The target is a Sel1 repeat protein from Pseudomonadota bacteria. The site spans several helices and their adjoining loops, and it mixes hydrophobic side chains with charged ones.

Target sequence: MEAGRFEEAMEVFRPLARSGNADAEELIGVLYALGLGVERDPERAFDWYLRSSMKGHPGAQSGLGWYYETGLGLPAPDPVRAYLWYALSAIGGDEDALDSLEHITPRLSAEERARAEVLVDDYRVWMYPFR

The binder is a nanobody (VHH) with this starting sequence: EVQLVESGGGVVQPGGSLRLSCAASGFPVSLYILYWYRQAAGIERELIAAIIFGSRTFYVDSVKGRFTISRDNSENTMYLQMNSLRAEDTGLYYCATDKDTNSKVIDLYWGQGTLVTVSS

Predicted structure:
């Protein structure tokens, strides 16, 4: 029963994700991260979150930040990019991203924090032009 | 060493509430996928809720709207707030986390479980 419902969700959202719908891309990422309705695939989950995040989806951006913080599906953690994506998520209105940002901030050196803030400024100009 | 210890189970009347805790040690809860599973008598353990990253939560339909998963990174603890409990919610509740977060195979560390009984 539960598995059939996730397979149905995948069939509904896969065509939307293929057409570039950011909400569907984020959902597909969750299904791959948890192995629900599909074989679990952390690398595909990361790829789907990246696609959605580049379109300004705040929930996906928080997830992408977590992937960079943990290094899941990556060669190593990247706290600078974790900070970047958590910050963009918060700018986009994801309230939970603020907690994640507070958590990651003390783990950056002063140099890393400065670099992360430059990246945030660069990305927000084109991603959130009215914010 | 990874340890997960559930607590907060007990006997409650239908419509009541319980809050389960999962105290973790050996890893930071902020960096791992955390799960709640439930096992009723004679049935396999079933996933009921998960928290993937700082903000993304997932629930199966049977608990959606009634149960809330959360975590407190400073206490290294995950919670399950269970409201509007029903007789079918009776069972052993386990918290779990991945042994290898990069593996395509789901292989979990488990807690010992905490018993929730919903009865008059």

All structures and binding effects here are computed, not measured. Residues are numbered sequentially along each chain, without an antibody numbering scheme. Each mutant makes one substitution in the best design so far and is compared with it.

## Proline at 52

In the binder's CDR2 loop, I52 rests against the target's V30 and L34. Would I to P at position 52 help or hurt the interaction?

It is predicted to hurt badly, and the mutant cannot be placed on the target with confidence. Proline restricts the backbone and removes an amide hydrogen, so it may distort the loop.

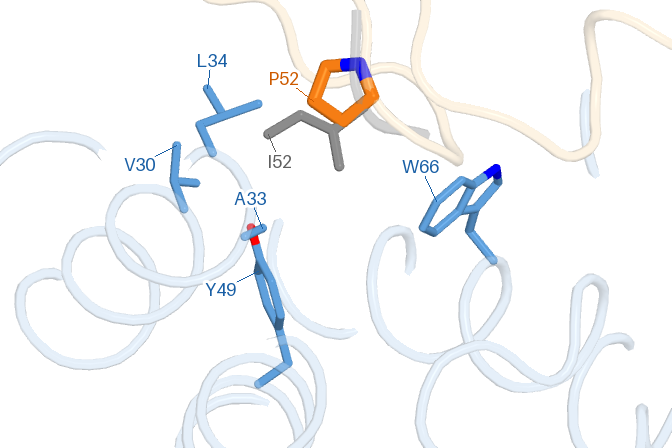
I to P at position 52, laid onto the earlier pose, with the old side chain gray, the new one orange and target residues including V30 and L34 blue. Here and below, any dashes link polar atoms that lie close in one sampled model; the text goes by what most predictions agree on, which may be fewer bonds.

## Arginine at 31

The binder's L31, in CDR1, lies against the target's E69. Is L to R at position 31 likely to make the binder stickier?

No, it is predicted to be far less sticky, with no reliable binding arrangement. Arginine beside glutamate sounds attractive, but a salt bridge needs suitable geometry to repay the cost of shedding water, and this position may not offer it.

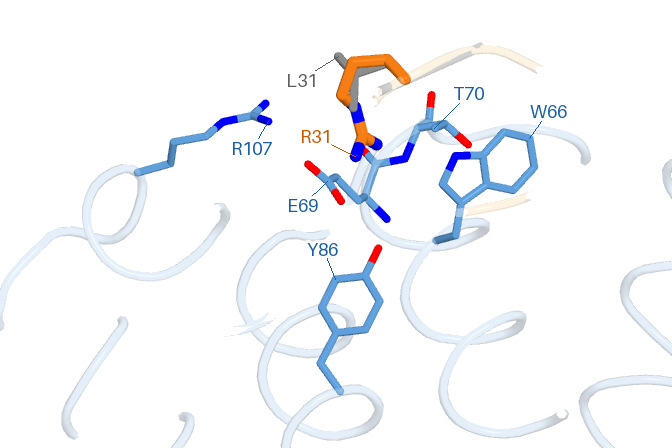
L to R at position 31, laid onto the earlier pose near target residues W66, E69 and R107.

## Phenylalanine at 31

Phenylalanine keeps the hydrophobic character of the leucine that touches the target's E69. What does L to F at position 31 do to the strength of the complex?

It greatly weakens the predicted complex and leaves the binder's placement uncertain. Both replacements here are larger than leucine, which hints at limited room.

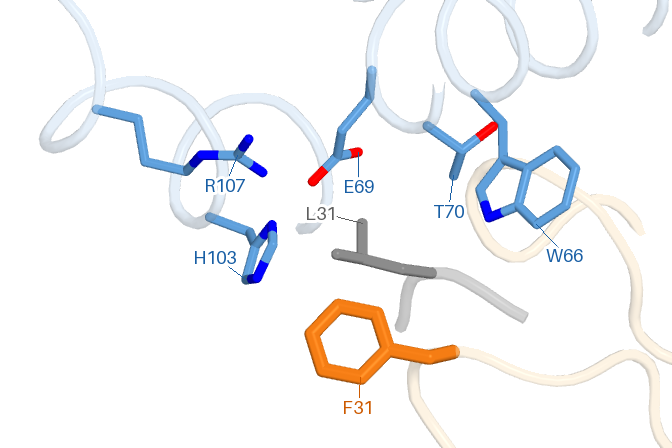
L to F at position 31, with target residues W66, E69, T70 and H103.

## Phenylalanine at 52

The binder's I52 meets the target's V30 and L34 with a compact, branched side chain. Would I to F at position 52 help or hurt?

It hurts predicted binding severely, and no convincing pose emerges. The rigid ring may simply not fit where isoleucine does.

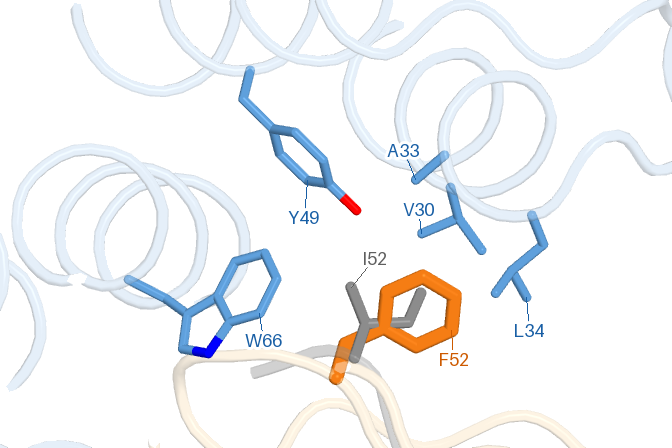
I to F at position 52, laid onto the earlier pose near target residues V30, L34 and W66.

## Tyrosine at 50

The methyl group of A50, in the binder's CDR2, touches the target's L34. Is A to Y at position 50 likely to make the binder stickier?

No, it is expected to be much less sticky. There is no trustworthy pose to inspect, but a tyrosine in an alanine's space could hold the two surfaces apart.

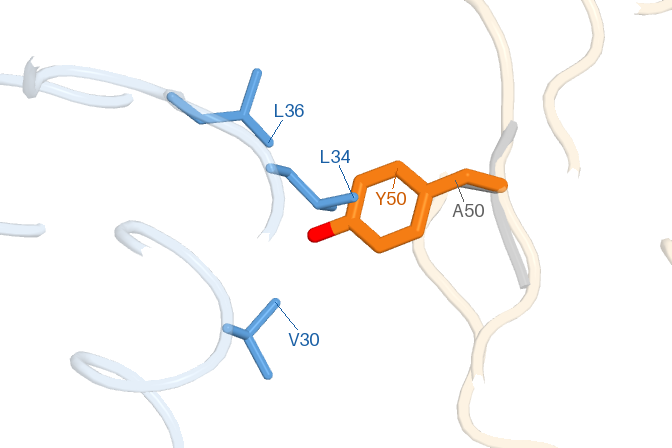
A to Y at position 50, laid onto the earlier pose near target residues V30, L34 and L36.

## Glycine at 53

Still in the starting design, F53 of CDR2 presses against the target's Y49, G63 and W66. What does F to G at position 53 do to the strength of the complex?

It strengthens the predicted complex, and this mutant becomes the best design so far. G53 only grazes the target's S62 and W66, but contacts appear elsewhere. The binder's Y35 and D100 hydrogen bond with the target's R40, the latter in a backbone contact, and the binder's F58 reaches the target's V30. Removing the ring may let the whole binder settle more comfortably.

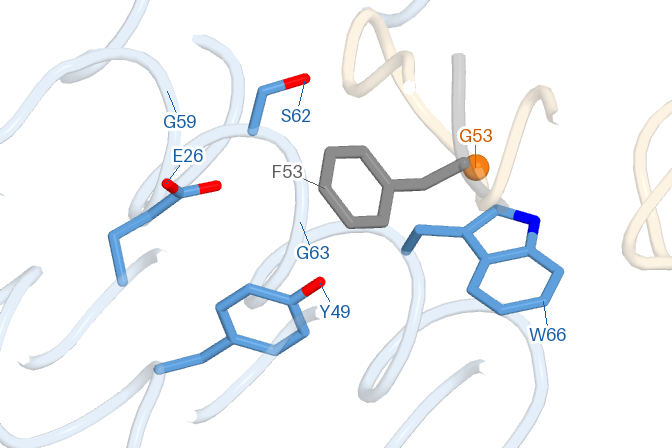
F to G at position 53, with target residues Y49, S62, G63 and W66.

## Isoleucine at 104

K104, in the binder's CDR3, lies along the target's E39, R40 and D41, forming a salt bridge with the last. Would K to I at position 104 help or hurt the interaction?

It is predicted to hurt. Isoleucine keeps only the contact with the target's R40, and losing the charge pair on this acidic stretch is the likely cost.

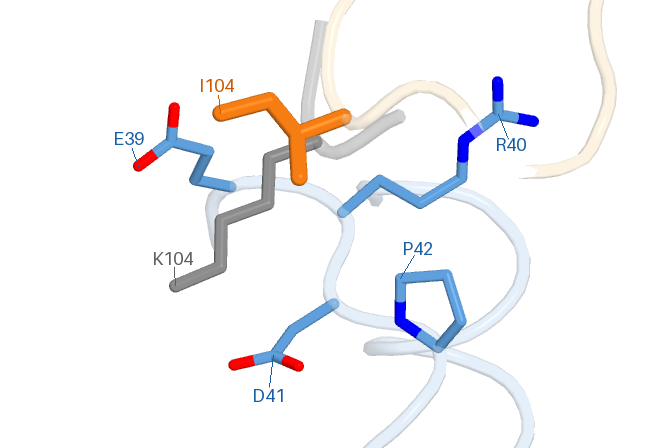
K to I at position 104, with target residues E39, R40 and D41.

## Isoleucine at 58

The binder's F58, in CDR2, covers a hydrophobic patch made of the target's F6, V30, L34 and L36. Is F to I at position 58 likely to make the binder stickier?

Yes, it is predicted to be far stickier, and the substitution is carried forward alongside G53. Isoleucine touches the same patch apart from L36. The binder's S55 gains a hydrogen bond to the target's D96, and its framework residues V60 and D61 engage the target's E2, while binder residues I33, I52 and K104 give up some packing. The smaller side chain seems to allow a better overall seating.

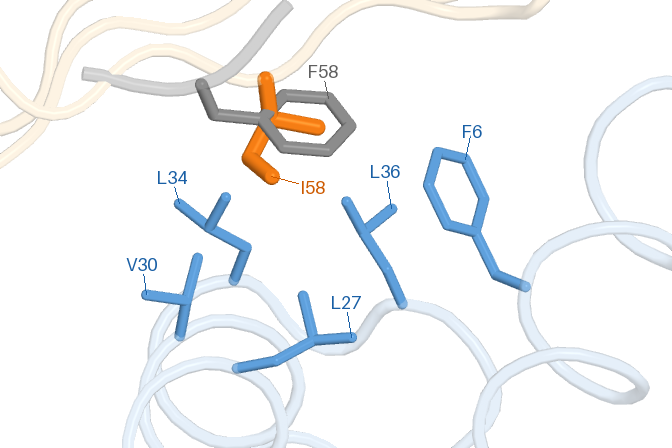
F to I at position 58, with target residues F6, V30, L34 and L36.

## Alanine at 53

The binder's G53 now just brushes the target's W66. What does G to A at position 53 do to the strength of the complex?

It sharply weakens the modelled complex. The methyl group contacts the target's G63 and W66. Meanwhile the target's L34 trades the binder's I58 for Y35, and the binder's D100 loses its hydrogen bond to the target's R40. The loop may need the close approach or unusual backbone angles that glycine permits.

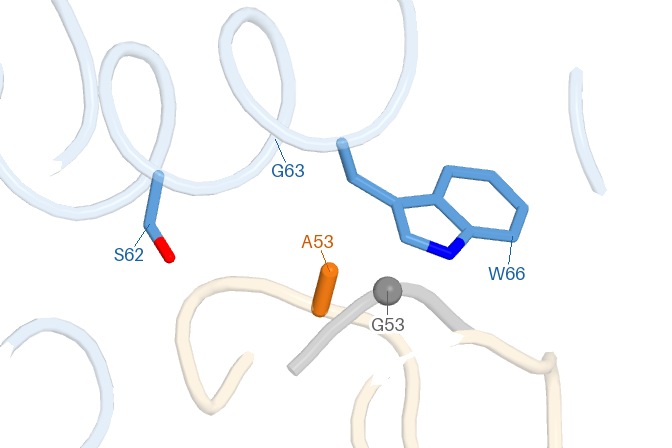
G to A at position 53, with target residues S62, G63 and W66.

## Lysine at 56

R56, in the binder's CDR2, forms a salt bridge with the target's E26 and leans on its V30. Would R to K at position 56 help or hurt?

It hurts predicted binding. Lysine retains both interactions, so the contacts do not explain the drop. Arginine's flat guanidinium group may pair better with this carboxylate.

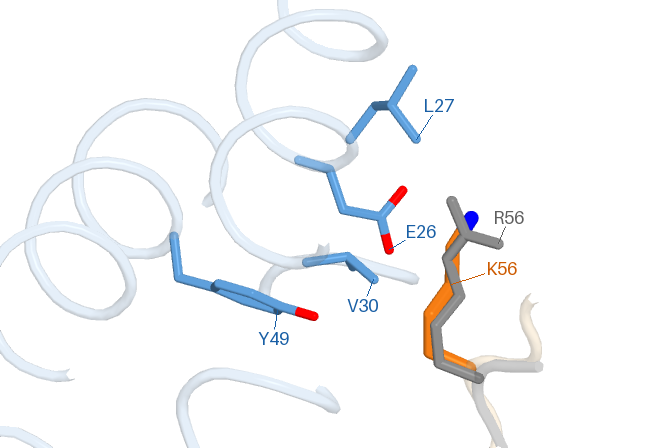
R to K at position 56, with target residues E26 and V30.

## Glycine at 103

The binder's S103, in CDR3, shares a backbone hydrogen bond with the target's R40. Is S to G at position 103 likely to make the binder stickier?

No, it is predicted to be much less sticky, and its position on the target becomes unclear. Glycine can still make backbone hydrogen bonds, so the trouble may be extra flexibility in CDR3.

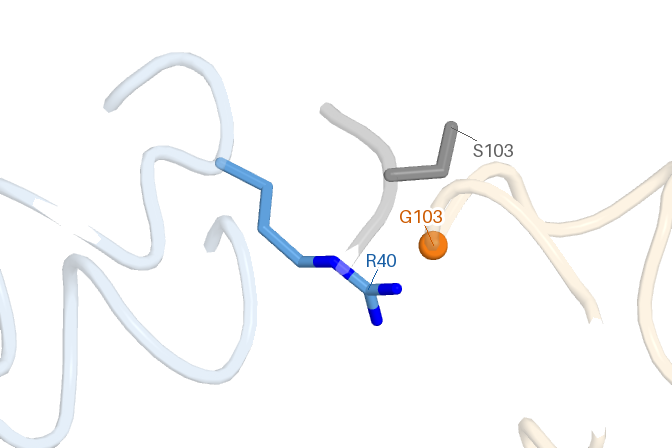
S to G at position 103, laid onto the earlier pose beside target residue R40.

## Tyrosine at 102

In CDR3, N102 touches the target's L72 and hydrogen bonds to the backbone of the target's G73. What does N to Y at position 102 do to the strength of the complex?

It weakens the computed complex. Tyrosine stays against L72, but the hydrogen bond disappears, as does the one between the binder's S55 and the target's D96. A short amide probably suits this exposed backbone better than a long aromatic group.

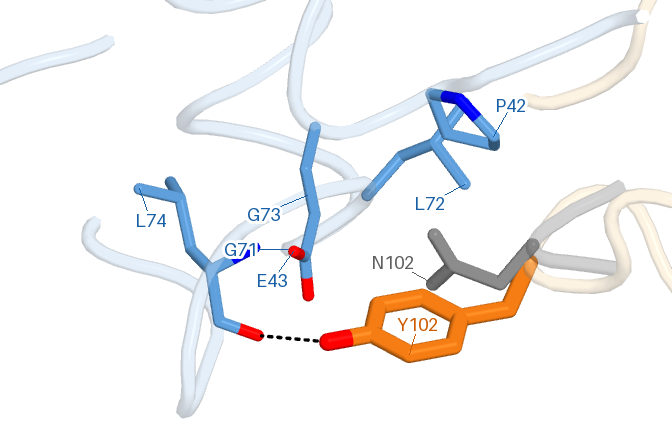
N to Y at position 102, with target residues G71, L72 and G73.

## Methionine at 101

Next door, the binder's T101 also rests on the target's L72. Would T to M at position 101 help or hurt the interaction?

It is predicted to help, and M101 joins G53 and I58 in the best design so far. Methionine spans the target's W66, T70 and L72 and makes a backbone hydrogen bond with the target's R40. Elsewhere, the binder's Y35 shifts from the target's R40 to L34, binder V60 meets target M1, and binder A50 and S55 lose some packing. The long, flexible side chain probably covers nonpolar surface that threonine cannot reach.

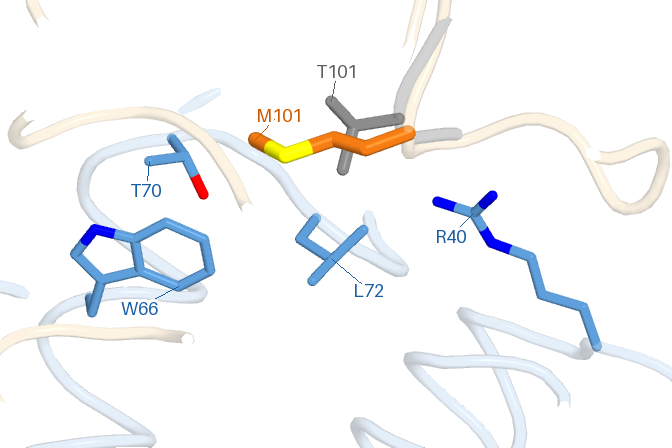
T to M at position 101, with target residues R40, W66, T70 and L72.

## Isoleucine at 59

Y59, in the binder's CDR2, is hydrogen bonded to the target's M1, backbone to backbone. Is Y to I at position 59 likely to make the binder stickier?

No, predicted binding is about the same, so tyrosine stays. I59 has no consistent contact with the target. The binder's V60 stops packing against target M1, while binder S55 regains packing against target D96. The side chain at 59 probably matters little because the original contact runs through the backbone.

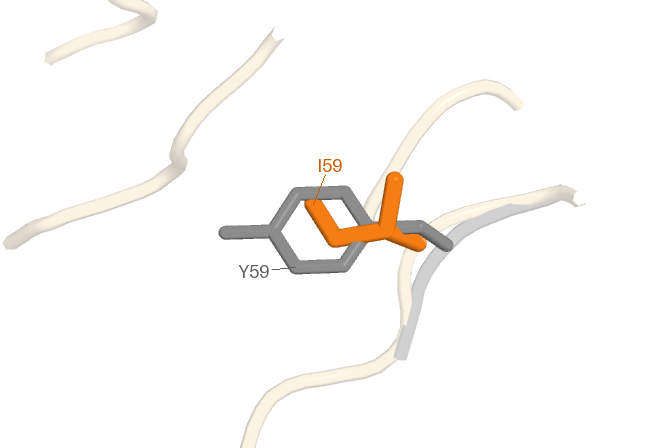
Y to I at position 59, with no target residue close enough to draw.

## Valine at 53

The binder's G53 still makes only glancing contact with the target's W66. What does G to V at position 53 do to the strength of the complex?

It weakens the predicted complex. Valine sits against the target's W66, whose backbone hydrogen bond partner switches from the binder's S30 to L31, and packing shifts elsewhere. Phenylalanine, alanine and valine all trail glycine, suggesting that a side chain here is itself the problem. Size alone may not explain it, since valine costs less than alanine, although in a different background.

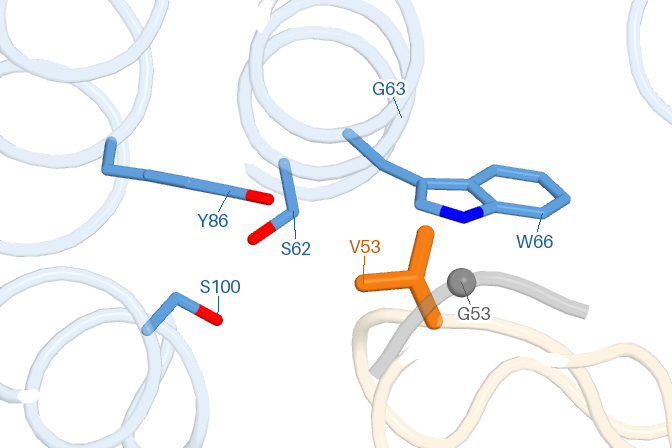
G to V at position 53, with target residues S62, G63 and W66.

## Valine at 33

I33, in the binder's CDR1, now sits against the target's L34. Would I to V at position 33 help or hurt?

It is predicted to hurt. Valine touches the target's L34 and W66, and some contacts form elsewhere. However, the binder's M101 loses the target's T70, and binder N102 loses a hydrogen bond to the backbone of target G71. A looser CDR3 grip may be responsible, though these mixed changes give no clear explanation.

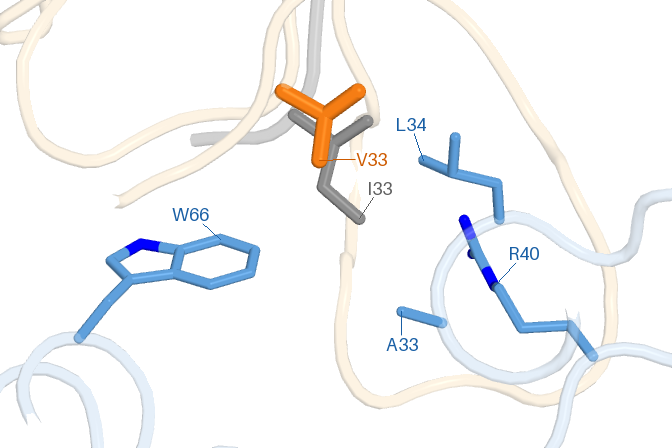
I to V at position 33, with target residues A33, L34, R40 and W66.

## What the target wants

The best design overall carries F to G at position 53, F to I at position 58 and T to M at position 101. It is predicted to bind far better than the start, and its interface is modelled with confidence.

Final sequence: EVQLVESGGGVVQPGGSLRLSCAASGFPVSLYILYWYRQAAGIERELIAAIIGGSRTIYVDSVKGRFTISRDNSENTMYLQMNSLRAEDTGLYYCATDKDMNSKVIDLYWGQGTLVTVSS

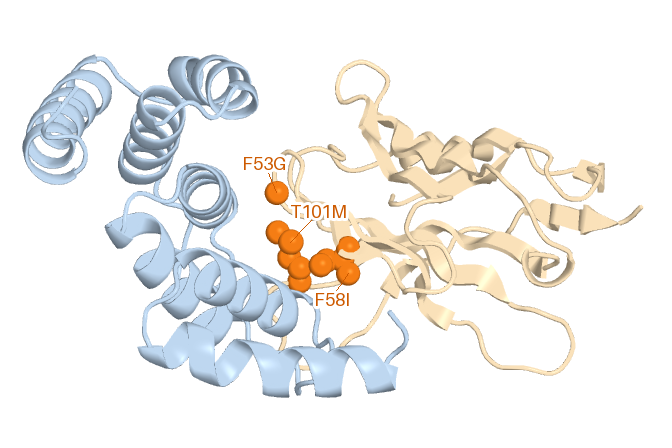
The whole final complex, with the target pale blue, the binder pale orange and the side chains that differ from the start as orange spheres.

The predictions favor aliphatic side chains over the target's hydrophobic surface. The binder's I58 covers the target's F6, V30 and L34, and the binder's M101 stretches across the target's W66, T70 and L72. Around them, the binder does best with leucine at 31, isoleucine at 33 and 52, a small residue at 50 and glycine at 53.

They also favor keeping the binder's polar residues: R56 for the target's E26, N102 for the target backbone at G71 and G73, serine at 103 and lysine at 104. Salt bridges from the binder's D61 and D98 to the target's R5 and R40, respectively, appear in both the starting and final models, though no mutant tests them. Position 59 tolerates isoleucine.

The predictions argue against aromatic rings at binder positions 31, 50, 52, 53, 58 and 102, as well as arginine at 31, proline at 52 and glycine at 103. On this surface, how a side chain lets the whole binder sit appears to matter more than how much of the target it touches.